Engineer: The target is thiamine phosphate synthase from Mammaliicoccus.

Target sequence: MIQLFIAVSPYKYLEHIDLDHYISISKEIDLLLLRVPMSRDSLCHSIEYLMDHGFPKNKLMIHSDTSLLELYDLSFIHFRENDAQAFLYKQNHAHISVSMSTHSSESIQQAQLHHLDFVFFGHIFESTSKEGYVPRTAEEIKRATSIDIPIFAIGGIDQHSLQFLPKGFQGICAISFFRDSSIKEIDSLRKVWNAYV

Starting minibinder sequence: GLEELQAIVDPGEDTPEMQAFVAVTAESLELNDAAVANPSLTDDQKYDVIYELLLKVEEHFSKVKEAKSGRKIMEVFNDRIGEFGDESPFI

Backbone model:
Amino acid sequence: MIQLFIAVSPYKYLEHIDLDHYISISKEIDLLLLRVPMSRDSLCHSIEYLMDHGFPKNKLMIHSDTSLLELYDLSFIHFRENDAQAFLYKQNHAHISVSMSTHSSESIQQAQLHHLDFVFFGHIFESTSKEGYVPRTAEEIKRATSIDIPIFAIGGIDQHSLQFLPKGFQGICAISFFRDSSIKEIDSLRKVWNAYV
Amino acid sequence: GLEELQAIVDPGEDTPEMQAFVAVTAESLELNDAAVANPSLTDDQKYDVIYELLLKVEEHFSKVKEAKSGRKIMEVFNDRIGEFGDESPFI
Repeated sequence: MIQLFIAVSPYKYLEHIDLDHYISISKEIDLLLLRVPMSRDSLCHSIEYLMDHGFPKNKLMIHSDTSLLELYDLSFIHFRENDAQAFLYKQNHAHISVSMSTHSSESIQQAQLHHLDFVFFGHIFESTSKEGYVPRTAEEIKRATSIDIPIFAIGGIDQHSLQFLPKGFQGICAISFFRDSSIKEIDSLRKVWNAYV
Repeated sequence: GLEELQAIVDPGEDTPEMQAFVAVTAESLELNDAAVANPSLTDDQKYDVIYELLLKVEEHFSKVKEAKSGRKIMEVFNDRIGEFGDESPFI
């Protein structure tokens, strides 16, 4: 298990041009999380489009929908912070990689205690997308990364901010960076990761 | 609003299907803004409202998705619901 880069899709109806982008960068990312407000039929068509056009099935990650995960025999499912369904699903499906969003060390501890496979932890850096969200403090990050579970940093991450990421993260997640970046820009991000991790 | 969305529509694409799509999308944008601003709703309740709005919009979009104006209006809707949906505290 060597995931480093997790792309999170924007919260929108995904069109073929959006999917083509993720296909084009698929070799440079480890997972794509489909977290989208789409009907089940439309999401099924998106999943099939991705797989039919070369996106690796083993890099697909579904949000909350266990039936959809099972329908396509996918291996990664992600849940909202402290969703009890995450804990129940992992208990009953040990072979599935189950992850959860977190925003406190308490939530990370719950994920670890229930044997989840990894967590997202954010908001790490300031973001231009929404005023009023305060990034996690250095103390909060230190507490979070002391917990024995793989943690992926999220919030405000790009090739410029990544150099300031504290030690202790398994990898990173991003919406905007992976939505907008070419293979070359992702290679640049990887070089920053290798220099500072 | 309705006037802003109608301004996006090319005259040659202003079919009855497009008119219905513009109307439902304008209404859905107003409902989205009201739900997001409502302090009585939990975040989960807000996501449920937005999801239902997109299902309604998507049904109408399917009839106009080949028209450039239809795709432009869908982009406006996507951008607006993404203002809440992409917030880092919820991912």

Analyst: All structures and binding outcomes here are computed predictions, not experimental measurements.

Engineer: The first candidate is Tyr47Leu + Glu58Tyr, both in the binder's third helix. How does it fare?

Analyst: It ranks worse than the start. One change trades an aromatic ring for a branched hydrocarbon, and the other replaces an acid with a bulky ring. Neither design has a reliable placement on the target, so contacts cannot tell us which change matters.

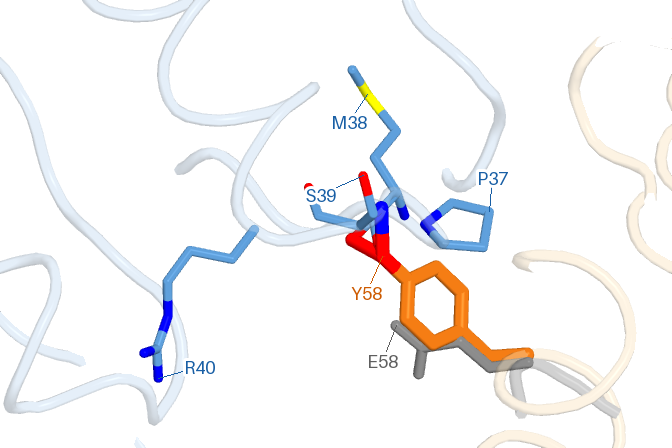
Binder change Glu58Tyr with target Pro37, Met38, Ser39 and Arg40, showing the old side chain in gray, the new one in orange and target residues in blue. These views use one predicted model apiece and draw its polar contacts as dashes; the text follows the consensus of the predictions, so the two can differ.

Engineer: What about Met74Val, in the binder's fourth helix?

Analyst: That is predicted to destabilize the complex. Valine is shorter than methionine and generally less suited to a helix, which may contribute, but the binding geometry is uncertain.

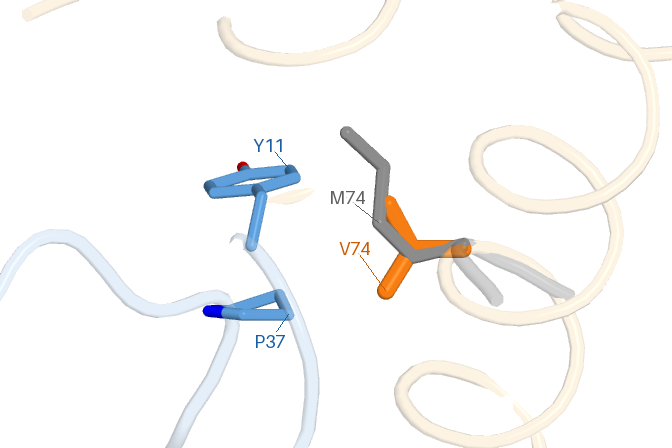
Binder change Met74Val with target Tyr11 and Pro37.

Engineer: And Glu87Ala, in the loop at the binder's tail?

Analyst: Predicted binding diminishes. The change removes a negative charge and most of the side chain, but there are no trustworthy contacts to explain the drop.

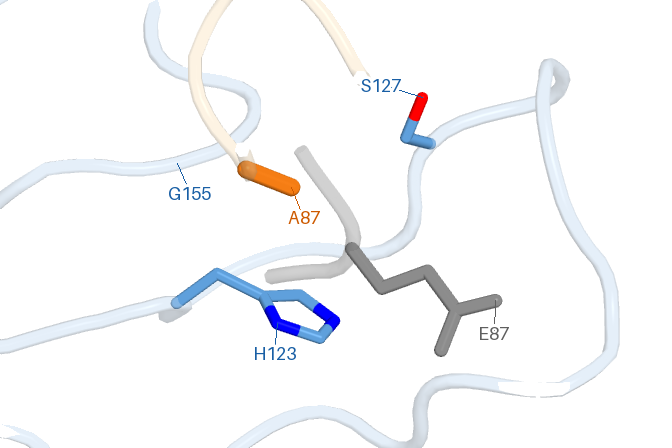
Binder change Glu87Ala with target His123, Ser127 and Gly155.

Engineer: What does Ile81Lys do in the fourth helix?

Analyst: It ranks below the start. A long, positively charged side chain replaces a hydrophobic one, so the loss of nonpolar surface is a possible cause, though the binder's placement is unresolved.

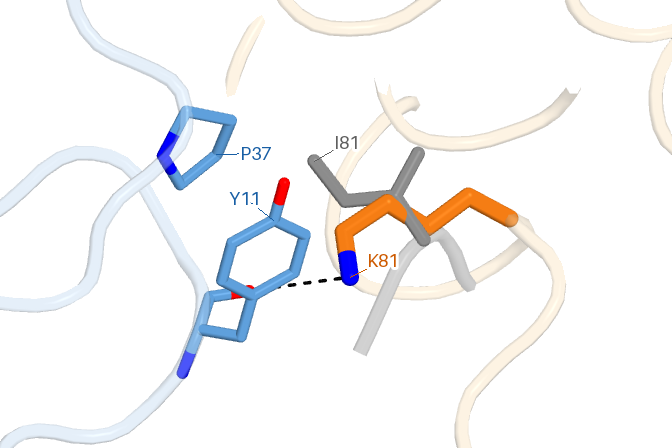
Binder change Ile81Lys with target Tyr11 and Pro37.

Engineer: How does Tyr47Phe compare?

Analyst: It is predicted to diminish binding. The ring stays and only its hydroxyl goes, but the structures are too uncertain to assign that hydroxyl a partner.

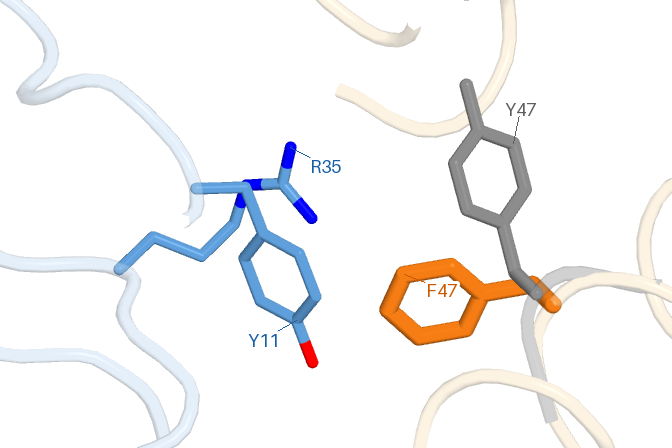
Binder change Tyr47Phe with target Tyr11 and Arg35.

Engineer: And Tyr47Asp at the same position?

Analyst: It ranks about level with the start, which remains the best design so far. A short acid is a much bigger departure from tyrosine than phenylalanine is, and no dependable contact explains why it is tolerated.

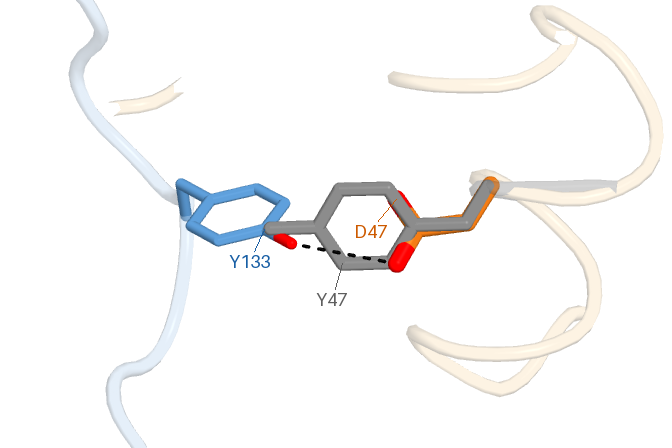
Binder change Tyr47Asp with target Tyr133.

Engineer: What happens with Tyr47Leu + Tyr51Leu?

Analyst: The pair is predicted to destabilize the complex. Rings one turn apart on the binder's third helix give way to smaller side chains that cannot hydrogen bond. Their separate effects and their contacts are unknown.

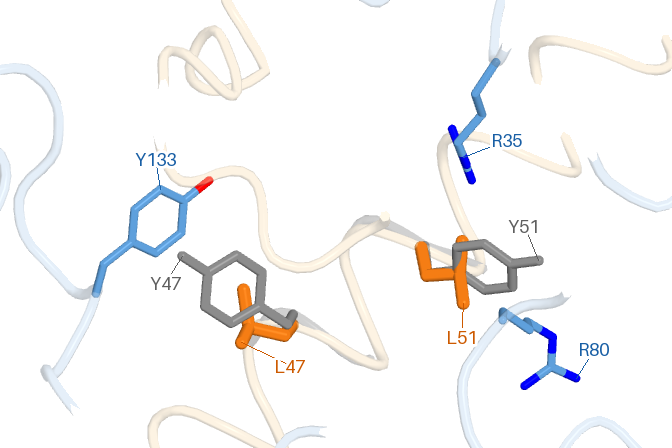
Binder changes Tyr47Leu + Tyr51Leu with target Arg35, Arg80 and Tyr133.

Engineer: How about Gly85Pro + Ile91Phe?

Analyst: This candidate ranks worse. Proline restricts the backbone near the end of the fourth helix, while phenylalanine enlarges the binder's terminal residue. Either could be responsible, and the uncertain docking does not settle it.

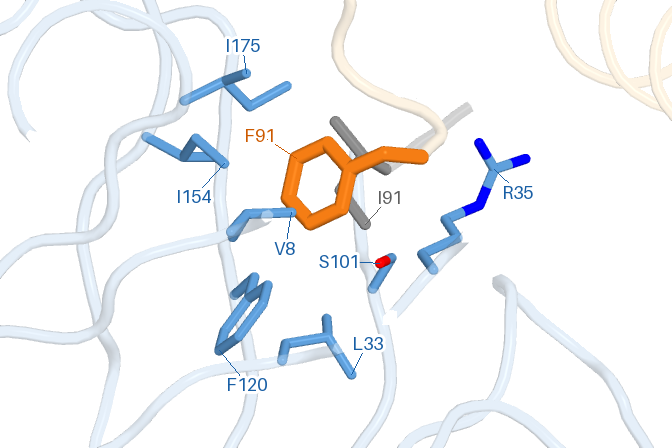
Binder change Ile91Phe with target Val8, Leu33, Arg35, Ser101, Phe120, Ile154 and Ile175.

Engineer: What of Ile50Ser + Met74Leu, in the third and fourth helices?

Analyst: Predicted binding is essentially unchanged, and neither change is kept. Position 50 becomes small and polar while 74 stays hydrophobic. Both could be neutral or they could offset each other, with no reliable contacts to decide.

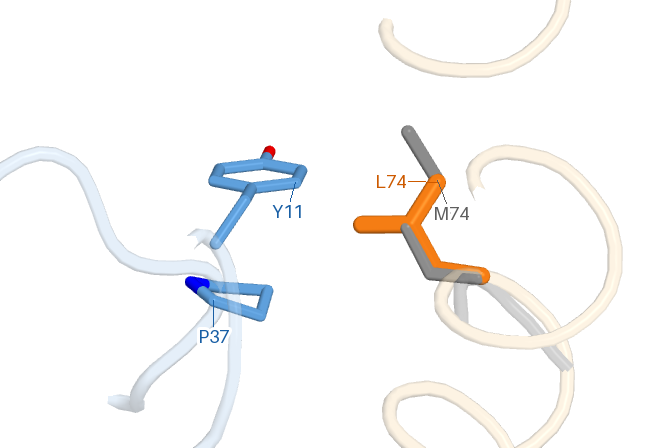
Binder change Met74Leu with target Tyr11 and Pro37.

Engineer: And Ile91Gln, at the tip of the tail?

Analyst: It ranks worse, leaving the start as the best design so far. A polar amide replaces a hydrocarbon, which may indicate a preference for nonpolar character here, although where the tail sits is unclear.

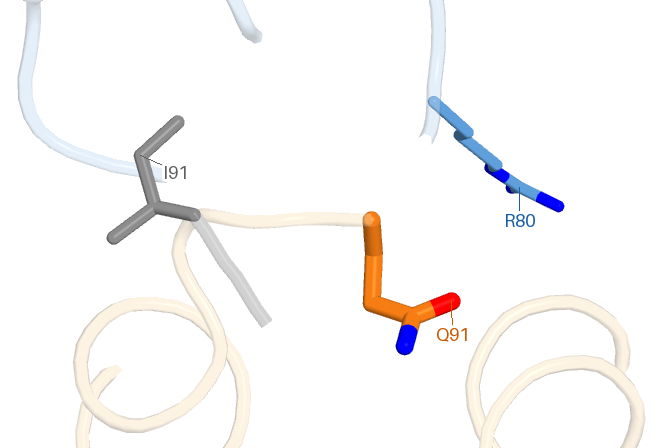
Binder change Ile91Gln with target Arg80.

Engineer: What does Leu54Ala do in the third helix?

Analyst: It is predicted to stabilize the complex greatly and becomes the best design so far. The binder now has a well-defined placement, with its Ala54 resting against Pro37 in a target loop. Alanine favors helices and presents only a methyl group. A plausible inference is that leucine is too bulky to let this helix settle against the loop, though its own contacts are unknown.

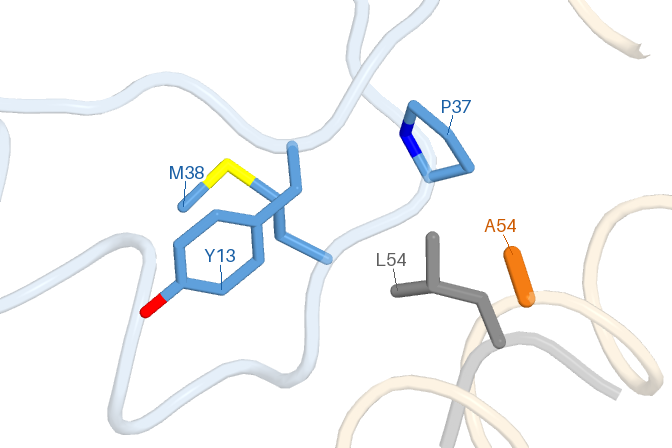
Binder change Leu54Ala with target Tyr13, Pro37 and Met38.

Engineer: With Ala54 carried forward, how does Glu87Ala + Phe90Asn fare?

Analyst: The pair is predicted to boost binding, and both changes are kept. Binder residue 87 lies against target Tyr133 as either glutamate or alanine, so that contact needs no charge. Binder Phe90 only grazes target Arg35, His103 and Tyr133, whereas Asn90 hydrogen bonds to Arg35 through its own backbone. The backbone of binder Ile91 also gains a hydrogen bond to target Ser101.

Shedding a poorly engaged ring may let the tail seat more closely. Still, neither change can take the credit alone, since Glu87Ala by itself ranks worse but in a design that retains Leu54.

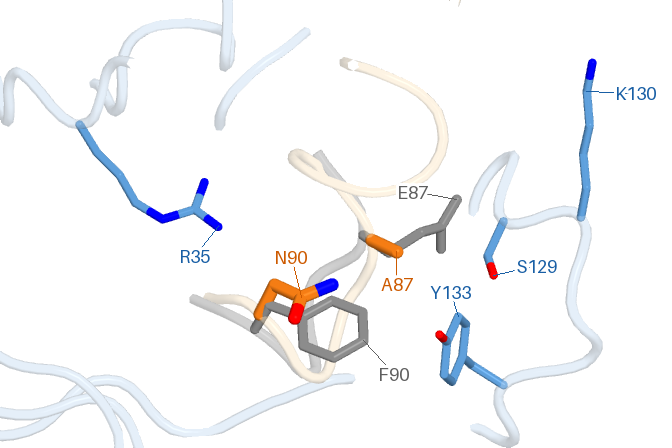
Binder changes Glu87Ala + Phe90Asn with target Arg35, Ser129, Lys130 and Tyr133.

Engineer: What about Tyr47Met on that design?

Analyst: It ranks better and is carried forward. Binder Tyr47 touches target Tyr11 and Arg80, while methionine keeps only Tyr11. Binder Asp86 gains contact with target Pro10, and binder Asp44 loses its salt bridge and backbone hydrogen bond to target Arg80.

A flexible, nonpolar side chain may fit the Tyr11 ring more comfortably, but given those losses, the contacts do not fully explain the gain. The earlier changes at 47 belong to a different background and are not directly comparable.

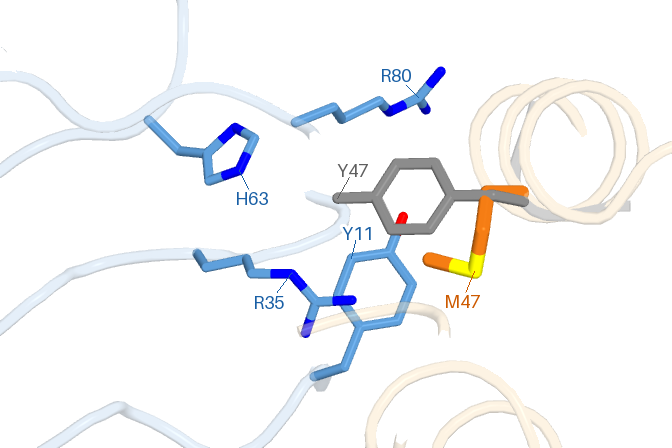
Binder change Tyr47Met with target Tyr11, Arg35, His63 and Arg80.

Engineer: How does Glu58Pro, in the third helix, compare with the best design so far?

Analyst: It is predicted to destabilize the complex severely. Binder Glu58 lies against target Tyr13 and Ser39, hydrogen bonding to the Ser39 backbone and the side chains of Ser39 and Ser42. Proline retains only the Tyr13 contact. Binder Phe61 and Met74 also lose touch with Tyr13, and the salt bridge to target Arg80 passes from binder Asp48 to Asp44. The missing hydrogen bonds are a likely cause, and proline may also distort the helix.

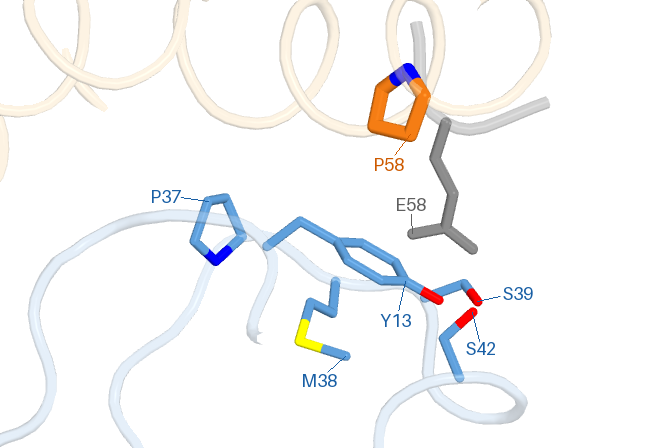
Binder change Glu58Pro with target Tyr13, Pro37, Met38, Ser39 and Ser42.

Engineer: And Met47Trp + Glu58Asn?

Analyst: That candidate ranks far worse. Binder Trp47 keeps the contact with target Tyr11 and reaches Arg35. Binder Asn58 still touches target Tyr13, but trades the serine hydrogen bonds for bonding to the target's Pro37 backbone.

In the binder's fourth helix, Met74 leaves target Tyr13, Asn78 loses its hydrogen bond to that residue's backbone, and Ile81 leaves Pro37. New tail contacts, from Ala87 to target Lys130 and Pro89 to target His103, apparently do not compensate. Asparagine may be too short to reach the serines, but the bulky tryptophan could share the blame.

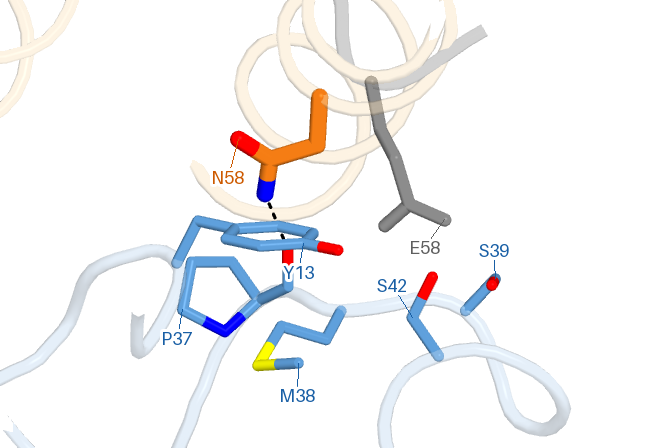
Binder change Glu58Asn with target Tyr13, Pro37, Met38, Ser39 and Ser42.

Engineer: What does Ser88Asp do in the tail?

Analyst: The ranking stays about the same, so serine remains. Both residues sit against target His123 and Tyr133, hydrogen bond to the His123 side chain, and bond through their own backbone to target His103. Aspartate lacks serine's hydrogen bond to the His123 backbone, at little apparent cost.

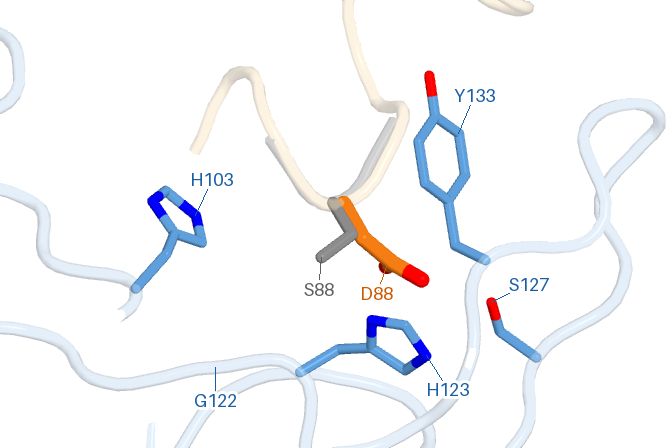
Binder change Ser88Asp with target His103, Gly122, His123, Ser127 and Tyr133.

Engineer: And Ser88Val?

Analyst: Predicted binding holds roughly steady, and the change is not kept. Valine loses serine's hydrogen bonds and only brushes target Arg35, His123 and Tyr133. Binder Asp86 and Ala87 lose contact with target Pro10 and Tyr133 respectively, and binder Asn90 loses its backbone bond to Arg35.

Meanwhile, binder Asp43 gains contact and a hydrogen bond with Tyr133, and binder Asp44 forms a salt bridge with target Arg80. These gains may offset the losses, suggesting that this region has more than one workable arrangement.

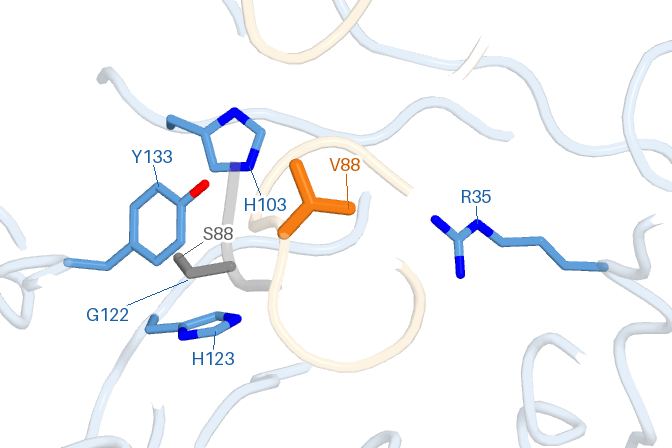
Binder change Ser88Val with target Arg35, His103, Gly122, His123 and Tyr133.

Engineer: How does Ile81Glu fare in the fourth helix?

Analyst: It is predicted to diminish binding sharply. Binder Ile81 rests against target Pro37, and with glutamate the binder no longer has a reliable placement. Putting a charge beside the nonpolar proline ring is probably costly. Ile81Lys also ranks worse in the starting design, consistent with charge of either sign being unfavorable here.

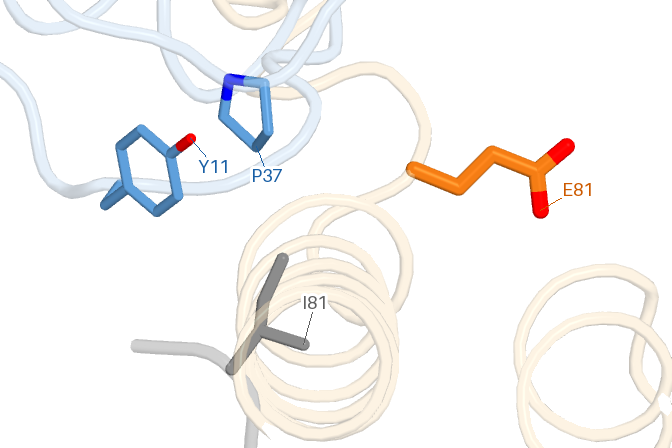
Binder change Ile81Glu with target Tyr11 and Pro37.

Engineer: Which design ranks best overall?

Analyst: The one carrying Tyr47Met + Leu54Ala + Glu87Ala + Phe90Asn. It ranks far better than the start and has a confidently predicted interface.

Its sequence is: GLEELQAIVDPGEDTPEMQAFVAVTAESLELNDAAVANPSLTDDQKMDVIYELALKVEEHFSKVKEAKSGRKIMEVFNDRIGEFGDASPNI

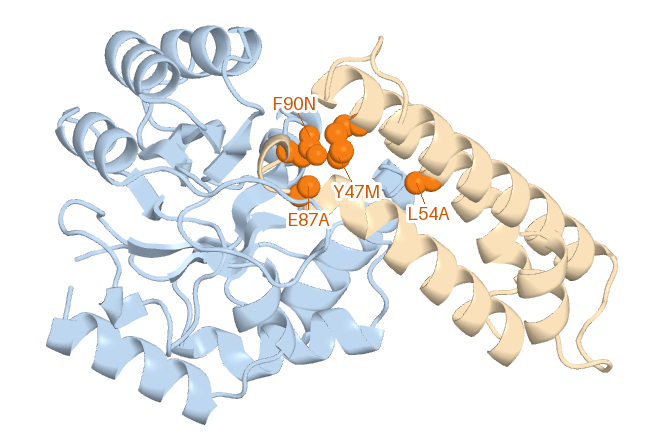
The whole final complex, with the target pale blue, the binder pale orange and side chains that differ from the start as orange spheres.

Engineer: What does this target want from a binder?

Analyst: The predictions favor a close, nonpolar fit around target Pro37, with a small side chain at binder position 54, a hydrophobic one at 81, and Tyr51 alongside, hydrogen bonding to the target's Met38 backbone. They favor glutamate at binder position 58 to reach target Ser39 and Ser42. Target Tyr11 is met by the binder's flexible Met47 and by Asp86, and target Tyr13 by binder Phe61, Met74 and Asn78. Binder Asp48 supplies an acid for target Arg80.

In the tail, the favored design hydrogen bonds through its backbone to target Arg35, Ser101 and His103, and nestles Ile91 against the target's hydrophobic Val8, Phe120 and Ile154. Binder position 88 tolerates serine, aspartate or valine. The predictions argue against leucine's bulk at 54, a charge at 81, and replacements at 58 that give up the serine hydrogen bonds or risk breaking the helix.